Researcher: The target is an anti-sigma factor antagonist from Thermomonosporaceae, possibly just one domain of it, and the binder is a 92-residue minibinder.

Target sequence: MTAVDMVVFESDRHTTVLLSGELDRASCPEVRSRLRELVHRPLVLDVSGVEFFDADGLRTLHQCACSCQAKGTALALVGMRPFPARLCRILGLDKHIPMCESTEEALWCLLPRTDDEIRDWLSG

Starting binder: SSKLGEISLTTKVNGKEEEYVIEYNSDIDEERLEELAKEVIEIVDDFVDENVDEEKREEVKKELTEQVLKMVLDFLAFIDNEDAGIRVEYNN

A model of the two together, with the target as the first chain:
């Protein structure tokens, strides 16, 4: 029985993952395995449904961000609760992972190539 | 490089001195470690004041502070560990 649920929404330019439940030692191996398959696109990770993080949960976020960077993509977080958000700031995670209030804000950070793709398509 | 160590921190929680003995395995210097501990104490104090009955606050603050400090140090030891493969630049 897992304490976390993942819902994945994929598009051409990004992936959004909604997490809910607890991100801890019991659930993190499965979450890491699933996220590893998704880091090839810009990734929005909505954690508004995550009620608890432990050290393994924070490692999972860190590792996911590093994996995105290795692929030339990026991770943004949406909806982190106040206590975990303050903890991430203490740990400096927010300096490398944008922590956003909405998916729209996250996409603004993650999708800088939209204008370039439109330009390439329209330019002749 | 890794460094195994132990440090005692004395701080004030609600005007009362508290002592924590912290094990760590990272290159973080003692001044930064003390700053982290004070930041953890602050966020735990705020959380407990908002969510815990007054009669239990002192006990819960102590227990939760120790738990969160251990979590912070475990995380920092993890990012210093070469088996994790990637380091995050940590600065204040």
């Amino acid at each position: 029985m897992t304490a976390v649920d993942m819902v994945v929404f994929e598009s051409d330019r990004h992936t959004t993952v909604l997490l809910s439940g607890e991100l801890d030692r019991a659930s993190c191996p499965e979450v890491r395995s699933r996220l590893r398959e998704l880091v090839h696109r810009p990734l929005v990770l909505d954690v508004s449904g995550v009620e608890f993080f432990d050290a393994d949960g924070l490692r999972t976020l860190h590792q996911c961000a590093c994996s995105c960077q290795a692929k030339g993509t990026a991770l943004a977080l949406v909806g982190m609760r106040p206590f975990p958000a303050r903890l991430c700031r203490i740990l400096g995670l927010d300096k490398h992972i944008p922590m956003c209030e909405s998916t729209e804000e996250a996409l603004w950070c993650l999708l800088p190539r939209t204008d370039d793709e439109i330009r390439d398509w329209l330019s002749g | 490089s890794s460094k195994l160590g132990e440090i005692s921190l004395t701080t004030k929680v609600n005007g009362k001195e508290e002592e924590y003995v912290i094990e760590y395995n990272s290159d973080i210097d003692e001044e930064r470690l003390e700053e982290l501990a004070k930041e953890v104490i602050e966020i735990v104090d705020d959380f407990v004041d908002e969510n815990v009955d007054e009669e239990k606050r002192e006990e819960v603050k102590k227990e939760l502070t120790e738990q969160v400090l251990k979590m912070v140090l475990d995380f920092l030891a993890f990012i210093d560990n070469e088996d994790a493969g990637i380091r995050v630049e940590y600065n204040n």

Where does the binder sit?

Modeller: Its two helices lie against a largely helical site. This includes the target's hydrophobic L58, F83, L87, I90, L91 and L93, alongside its polar R59, H62, Q63 and R86. All structures and binding effects here are computed, not measured in a laboratory.

Researcher: The first design has binder mutations L36Q, D74L and F75L. L36 grazes the target's I90, D74 grazes A55 and R59, and F75 packs against L58, R59, H62, L91 and L93. Would they hurt binding?

Modeller: Yes, they're predicted to hurt badly, and no reliable pose emerges. Leucine may not fill the space of the aromatic ring at 75, but the other mutations could share the blame.

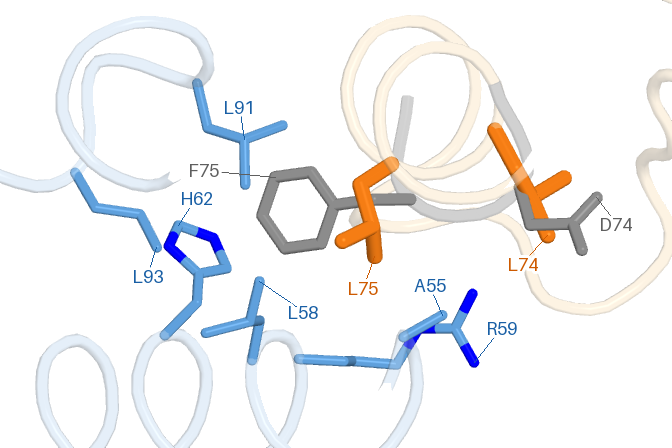
Binder F75L and D74L near target L58, R59, H62 and L91, with old side chains gray, new ones orange and target residues blue. Each close-up shows one of several predicted models, with close polar atoms joined by dashes; the discussion ignores those that don't recur across predictions.

Researcher: Next are I43M, F75Y and E89K. Binder I43 rests on the target's F83, R86, L87 and I90, F75 sits as before, and E89 has no lasting contact. True or false: these cost some binding.

Modeller: False; predicted binding is retained. M43 keeps the same partners. Y75 still meets L58, H62 and L91 and hydrogen-bonds to H62, though its R59 and L93 contacts go, as does binder V44's with F83. A flexible hydrophobe at 43 and another aromatic at 75 seem tolerated. The starting design remains the running best.

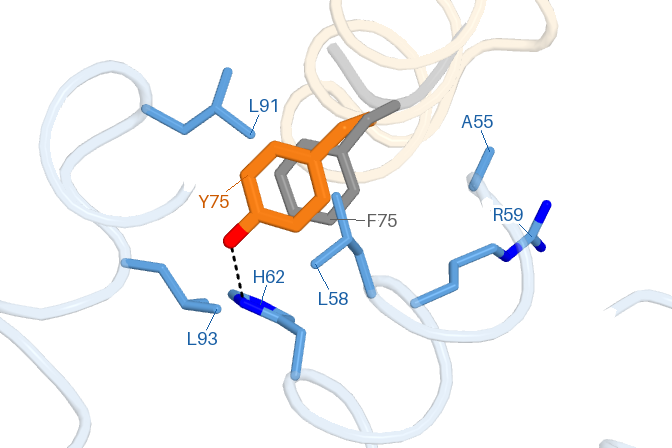
Binder F75Y among target L58, H62 and L91.

Researcher: Binder M71, in the second helix, touches the target's D54, A55, L58 and L87. Does M71I show enhanced affinity over the running best?

Modeller: Yes, predicted affinity is enhanced, and M71I is carried forward. I71 keeps only D54 and A55, so the contacts don't explain the gain. Perhaps a shorter, stiffer side chain lets the helix settle more comfortably.

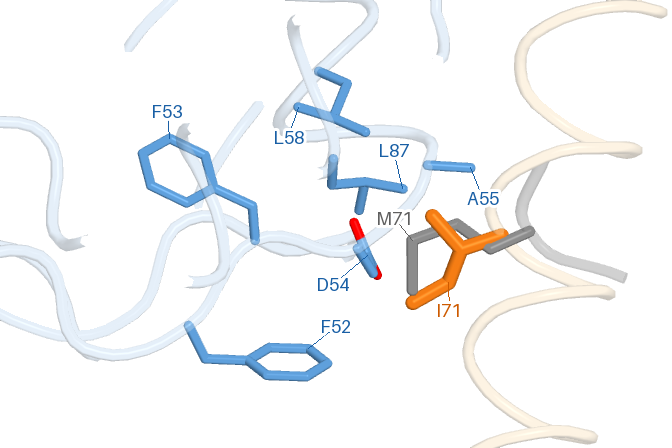
Binder M71I near target D54, A55, L58 and L87.

Researcher: Now I22V and I43L. Binder I22 is on a strand, off the interface, while first-helix I43 meets the target's F83, R86, L87 and I90. Is the interaction likely to be reinforced?

Modeller: Yes, likely reinforced in the prediction, and both are kept. L43 has the same partners, and V22 has none. Leucine suits helices and may fit this hydrophobic patch better, though I can't separate its effect from V22's.

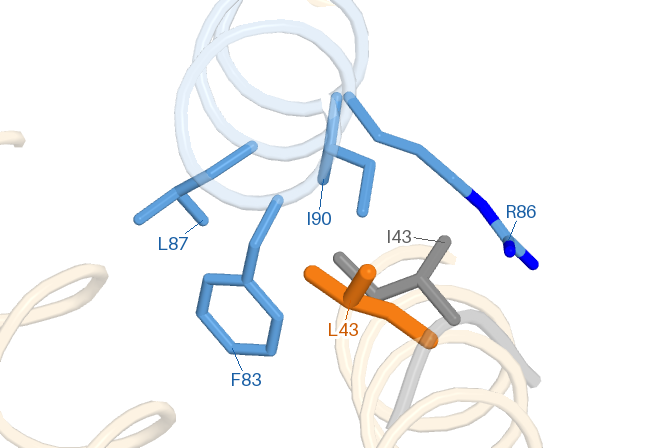
Binder I43L against target F83, R86, L87 and I90.

Researcher: Binder E18, on a strand, and S26, in a loop, make no persistent target contact. Is the design with E18V and S26F worth pursuing for binding?

Modeller: Yes, it's predicted to bind better and becomes the running best. Neither new residue engages the target, so contacts offer no explanation. Valine favors strands and might steady the binder's fold, but that is conjecture.

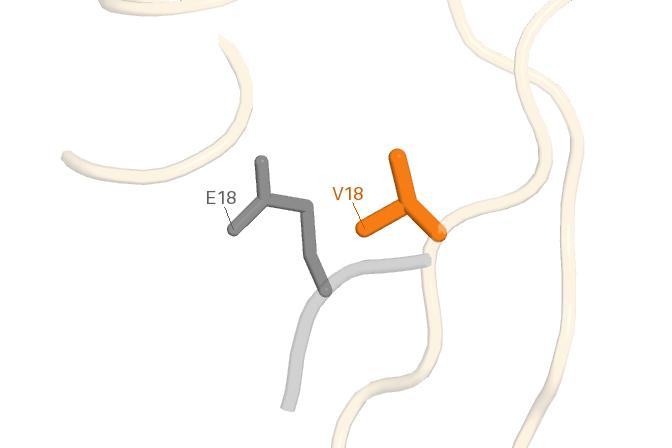
Binder E18V, with no target residue close enough to draw.

Researcher: Take L36I, F78Y and A84P. In the running best, binder L36 touches the target's I90, F78 touches A55, D56 and R59, and loop residue A84 has no partner. Describe how this design binds by comparison.

Modeller: It's predicted to bind more tightly, and all three stay. I36 remains on I90, and P84 stays clear. Y78 lies against R59, H62 and Q63, hydrogen-bonding to H62. Binder V40 gains I90 and L76 gains L91, while binder E82 loses its salt bridge to R59 and hydrogen bond to Q63. Tyrosine plausibly suits this polar edge, and proline may stiffen the loop, but no mutation is isolated.

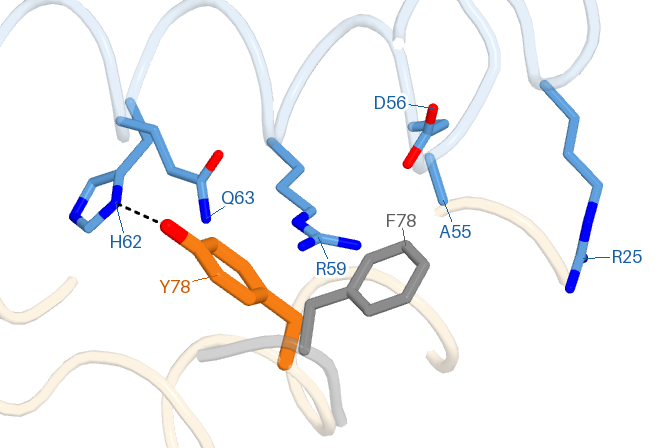
Binder F78Y near target R59, H62 and Q63.

Researcher: Binder loop residue D83 only brushes the target's H62. Would D83Q hurt how the binder sticks?

Modeller: No, likely no real effect on predicted binding, so it isn't kept. Q83 has no stable contact, suggesting that the original touch and charge contribute little.

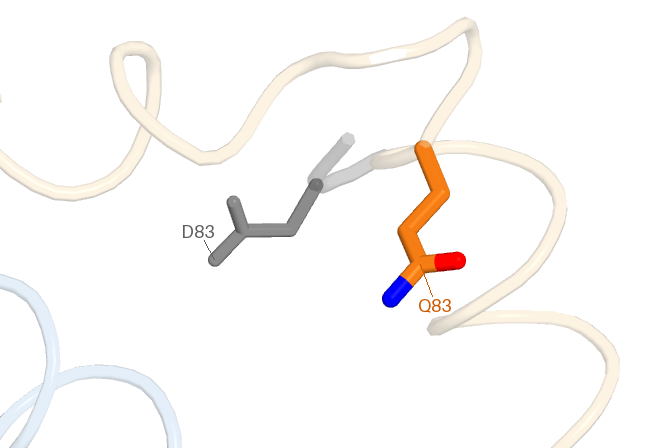
Binder D83Q, with the old binder laid onto the new pose and no target residue close enough to draw.

Researcher: Consider L43Y and F47Y. Binder L43 sits against the target's F83, R86, L87 and I90, and F47 against F83. True or false: these cost binding.

Modeller: True, much of the predicted binding is lost, and they're dropped. Y47 keeps F83, but Y43 no longer reaches L87 or I90. Binder I71 picks up F52, yet the D46 salt bridge to target R86 disappears, along with Y78's hydrogen bond to H62 and its Q63 contact. Tyrosine may be too bulky and polar at 43, although Y47 could contribute.

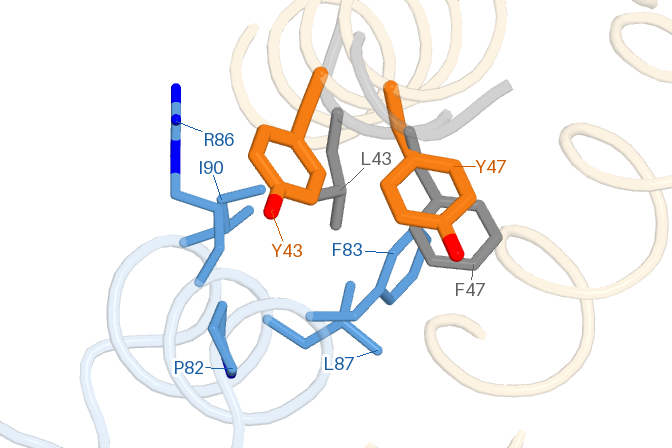
Binder L43Y and F47Y near target F83, R86, L87 and I90.

Researcher: Next come N14G, N51H and I79L. Binder N14 and N51 are off the interface, and I79 leans on the target's H62. Is affinity enhanced?

Modeller: No, predicted affinity is comparable, and the running best stands. L79 still leans on H62, while G14 and H51 make no contact. Either aliphatic side chain seems adequate at 79.

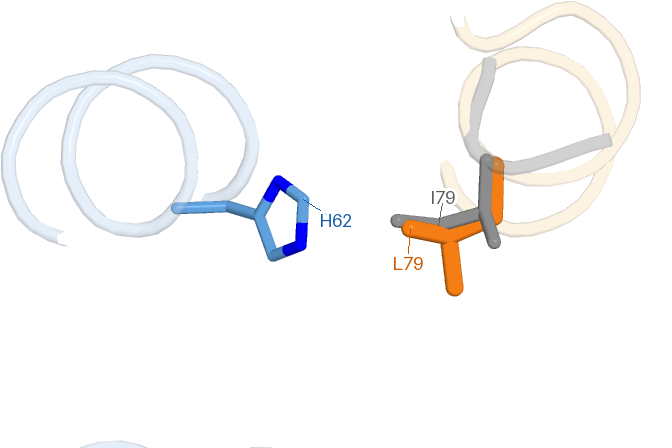
Binder I79L beside target H62.

Researcher: Binder D74 grazes the target's A55, and D83 grazes H62. Are D74E and D83E likely to reinforce the interaction?

Modeller: No, the prediction leaves it as is, and neither is adopted. The longer E74 rests on A55, E83 has no regular partner, and binder I71 gains F52. These additions are probably too peripheral to matter.

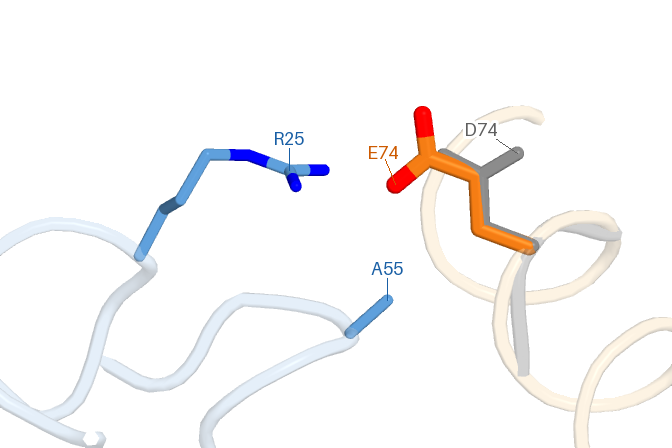
Binder D74E near target R25 and A55.

Researcher: Binder E39, in the first helix, lies against the target's I90. Is E39D worth pursuing?

Modeller: Not for binding, which is predicted to be unchanged. D39 still touches I90, although binder V40 no longer does. Glutamate's extra length appears dispensable, and the running best keeps E39.

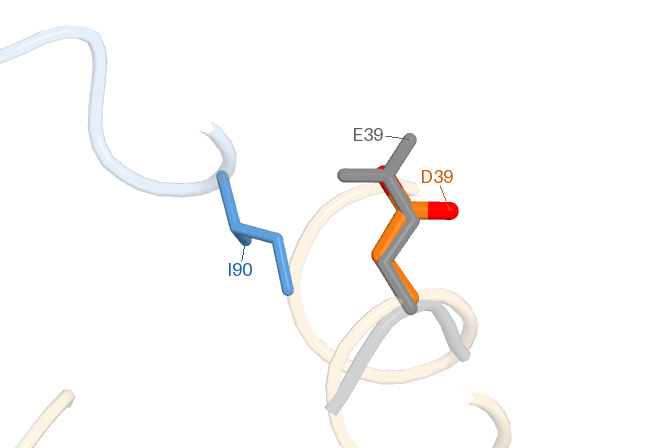
Binder E39D beside target I90.

Researcher: Neither binder G5, on the first strand, nor E66, in the second helix, holds a target contact. Describe how the design with G5K and E66A binds compared with the running best.

Modeller: It's predicted to bind about as well, and isn't carried forward. The pose moves, but both positions stay off the interface, which may explain the tolerance.

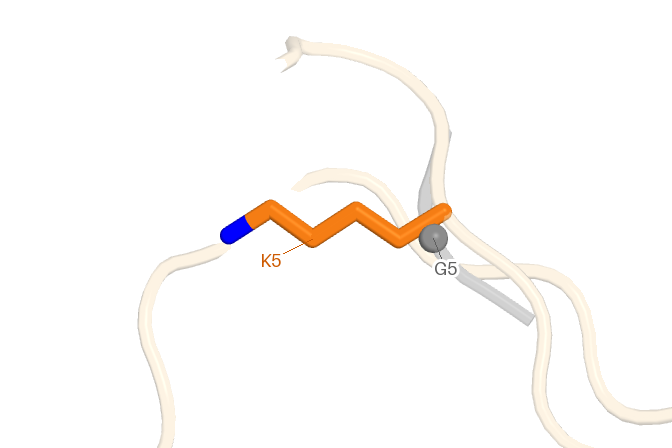
Binder G5K, with no target residue close enough to draw.

Researcher: Now E39K, E42I and L43R. Binder E39 touches the target's I90, E42 skims R86, and L43 covers F83, R86, L87 and I90. Would these hurt?

Modeller: Yes, they're predicted to hurt severely and are discarded. K39 keeps I90, I42 loses contact, and R43 meets only R86. Binder D46's salt bridge to R86 breaks. Losing hydrophobic packing while adding positive charge beside a target arginine is a plausible cause, though the mutations act together.

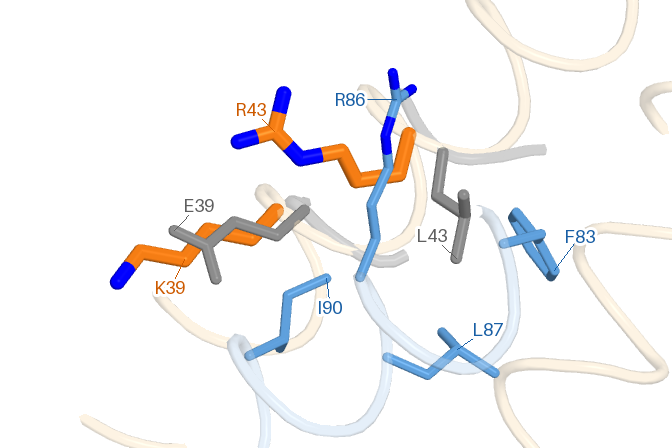
Binder L43R and E39K near target F83, R86, L87 and I90.

Researcher: Back to binder D83 and its faint touch on the target's H62. True or false: D83E alone costs binding.

Modeller: False; predicted binding is retained, and the running best is unchanged. E83 makes no lasting contact, while binder I71 gains F52 and Y78 loses Q63. As with glutamine, this loop position seems to matter little.

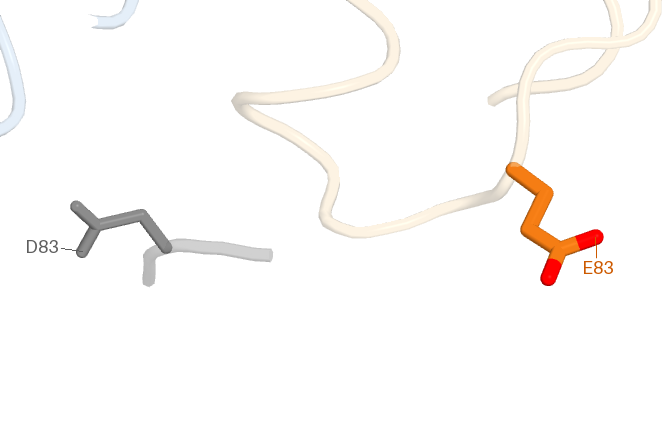
Binder D83E, with the old binder laid onto the new pose and no target residue close enough to draw.

Researcher: Take D46E, F75N and D83N. Binder D46 forms a salt bridge with the target's R86, F75 nestles among L58, R59, H62, L91 and L93, and D83 brushes H62. Does this design show enhanced affinity?

Modeller: No, predicted affinity is greatly diminished, so it's set aside. E46 preserves the bridge and N83 has no partner, but N75 retains only L91. The binder shifts: L43 leaves I90, I79 leaves H62, and Y78 loses its hydrogen bond. Small, polar asparagine probably cannot replace the ring, although it isn't tried alone.

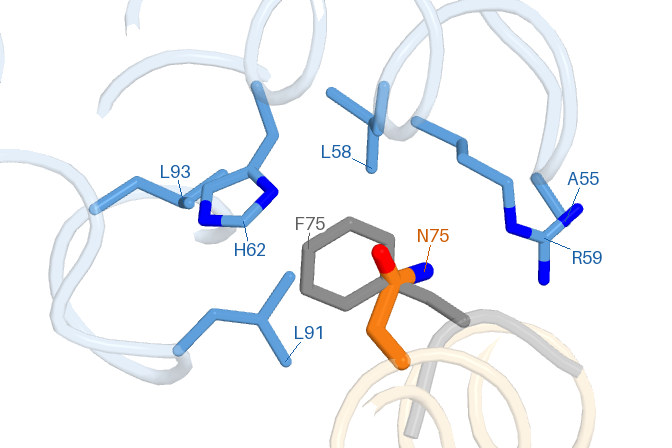
Binder F75N near target L58, R59, H62, L91 and L93.

Researcher: Binder D74 is only just in touch with the target's A55. Is D74E alone likely to reinforce the interaction?

Modeller: No, predicted binding is left much as it is. E74 again settles against A55, but contact with so small a side chain apparently adds little. It isn't kept.

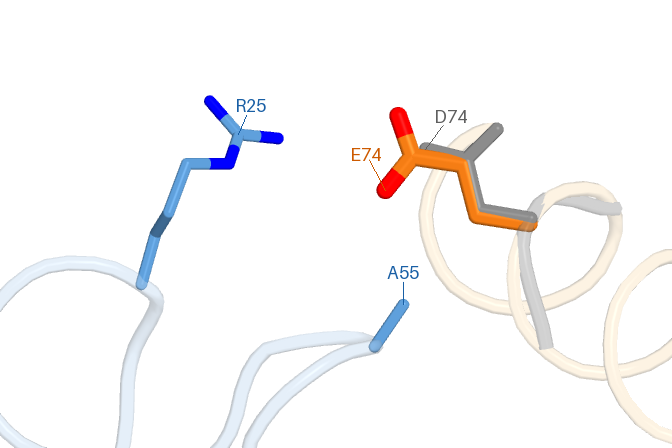
Binder D74E near target R25 and A55.

Researcher: Which design is best overall?

Modeller: The one carrying E18V, I22V, S26F, L36I, I43L, M71I, F78Y and A84P. It's predicted to bind far better than the start, with a confidently modelled interface.

Final binder: SSKLGEISLTTKVNGKEVEYVVEYNFDIDEERLEEIAKEVIELVDDFVDENVDEEKREEVKKELTEQVLKIVLDFLAYIDNEDPGIRVEYNN

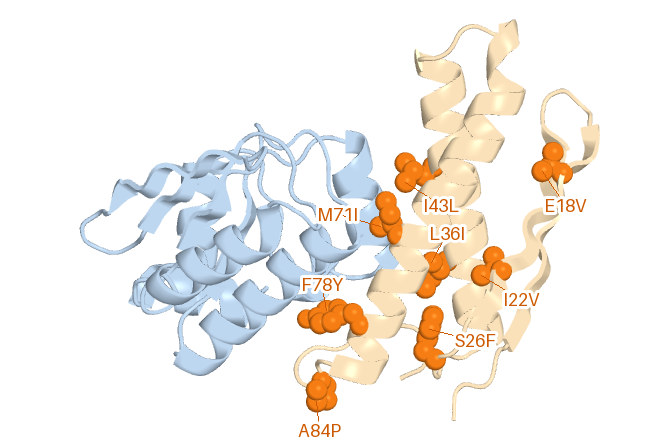
The final complex, with the target pale blue, the binder pale orange and side chains that differ from the start as orange spheres.

Researcher: What does this target want from a binder?

Modeller: The predictions favor hydrophobic cover for the target's F83, L87, I90 and L91. Binder L43 is central, supported by I36, V40, V44, F47, V68, V72 and L76. They also favor an aromatic ring at binder 75, against target L58, H62 and L91, and isoleucine over methionine at 71. An acidic residue at 46 pairs with target R86.

Around target H62, the best design places Y78's hydroxyl and an aliphatic residue at 79. The backbone of binder I86 hydrogen-bonds to H62, and that of R87 to target H96.

The predictions argue against tyrosine or arginine at binder 43 and leucine or asparagine at 75, though each appears only alongside other mutations. Conservative polar swaps at binder 39, 74 and 83 make little predicted difference.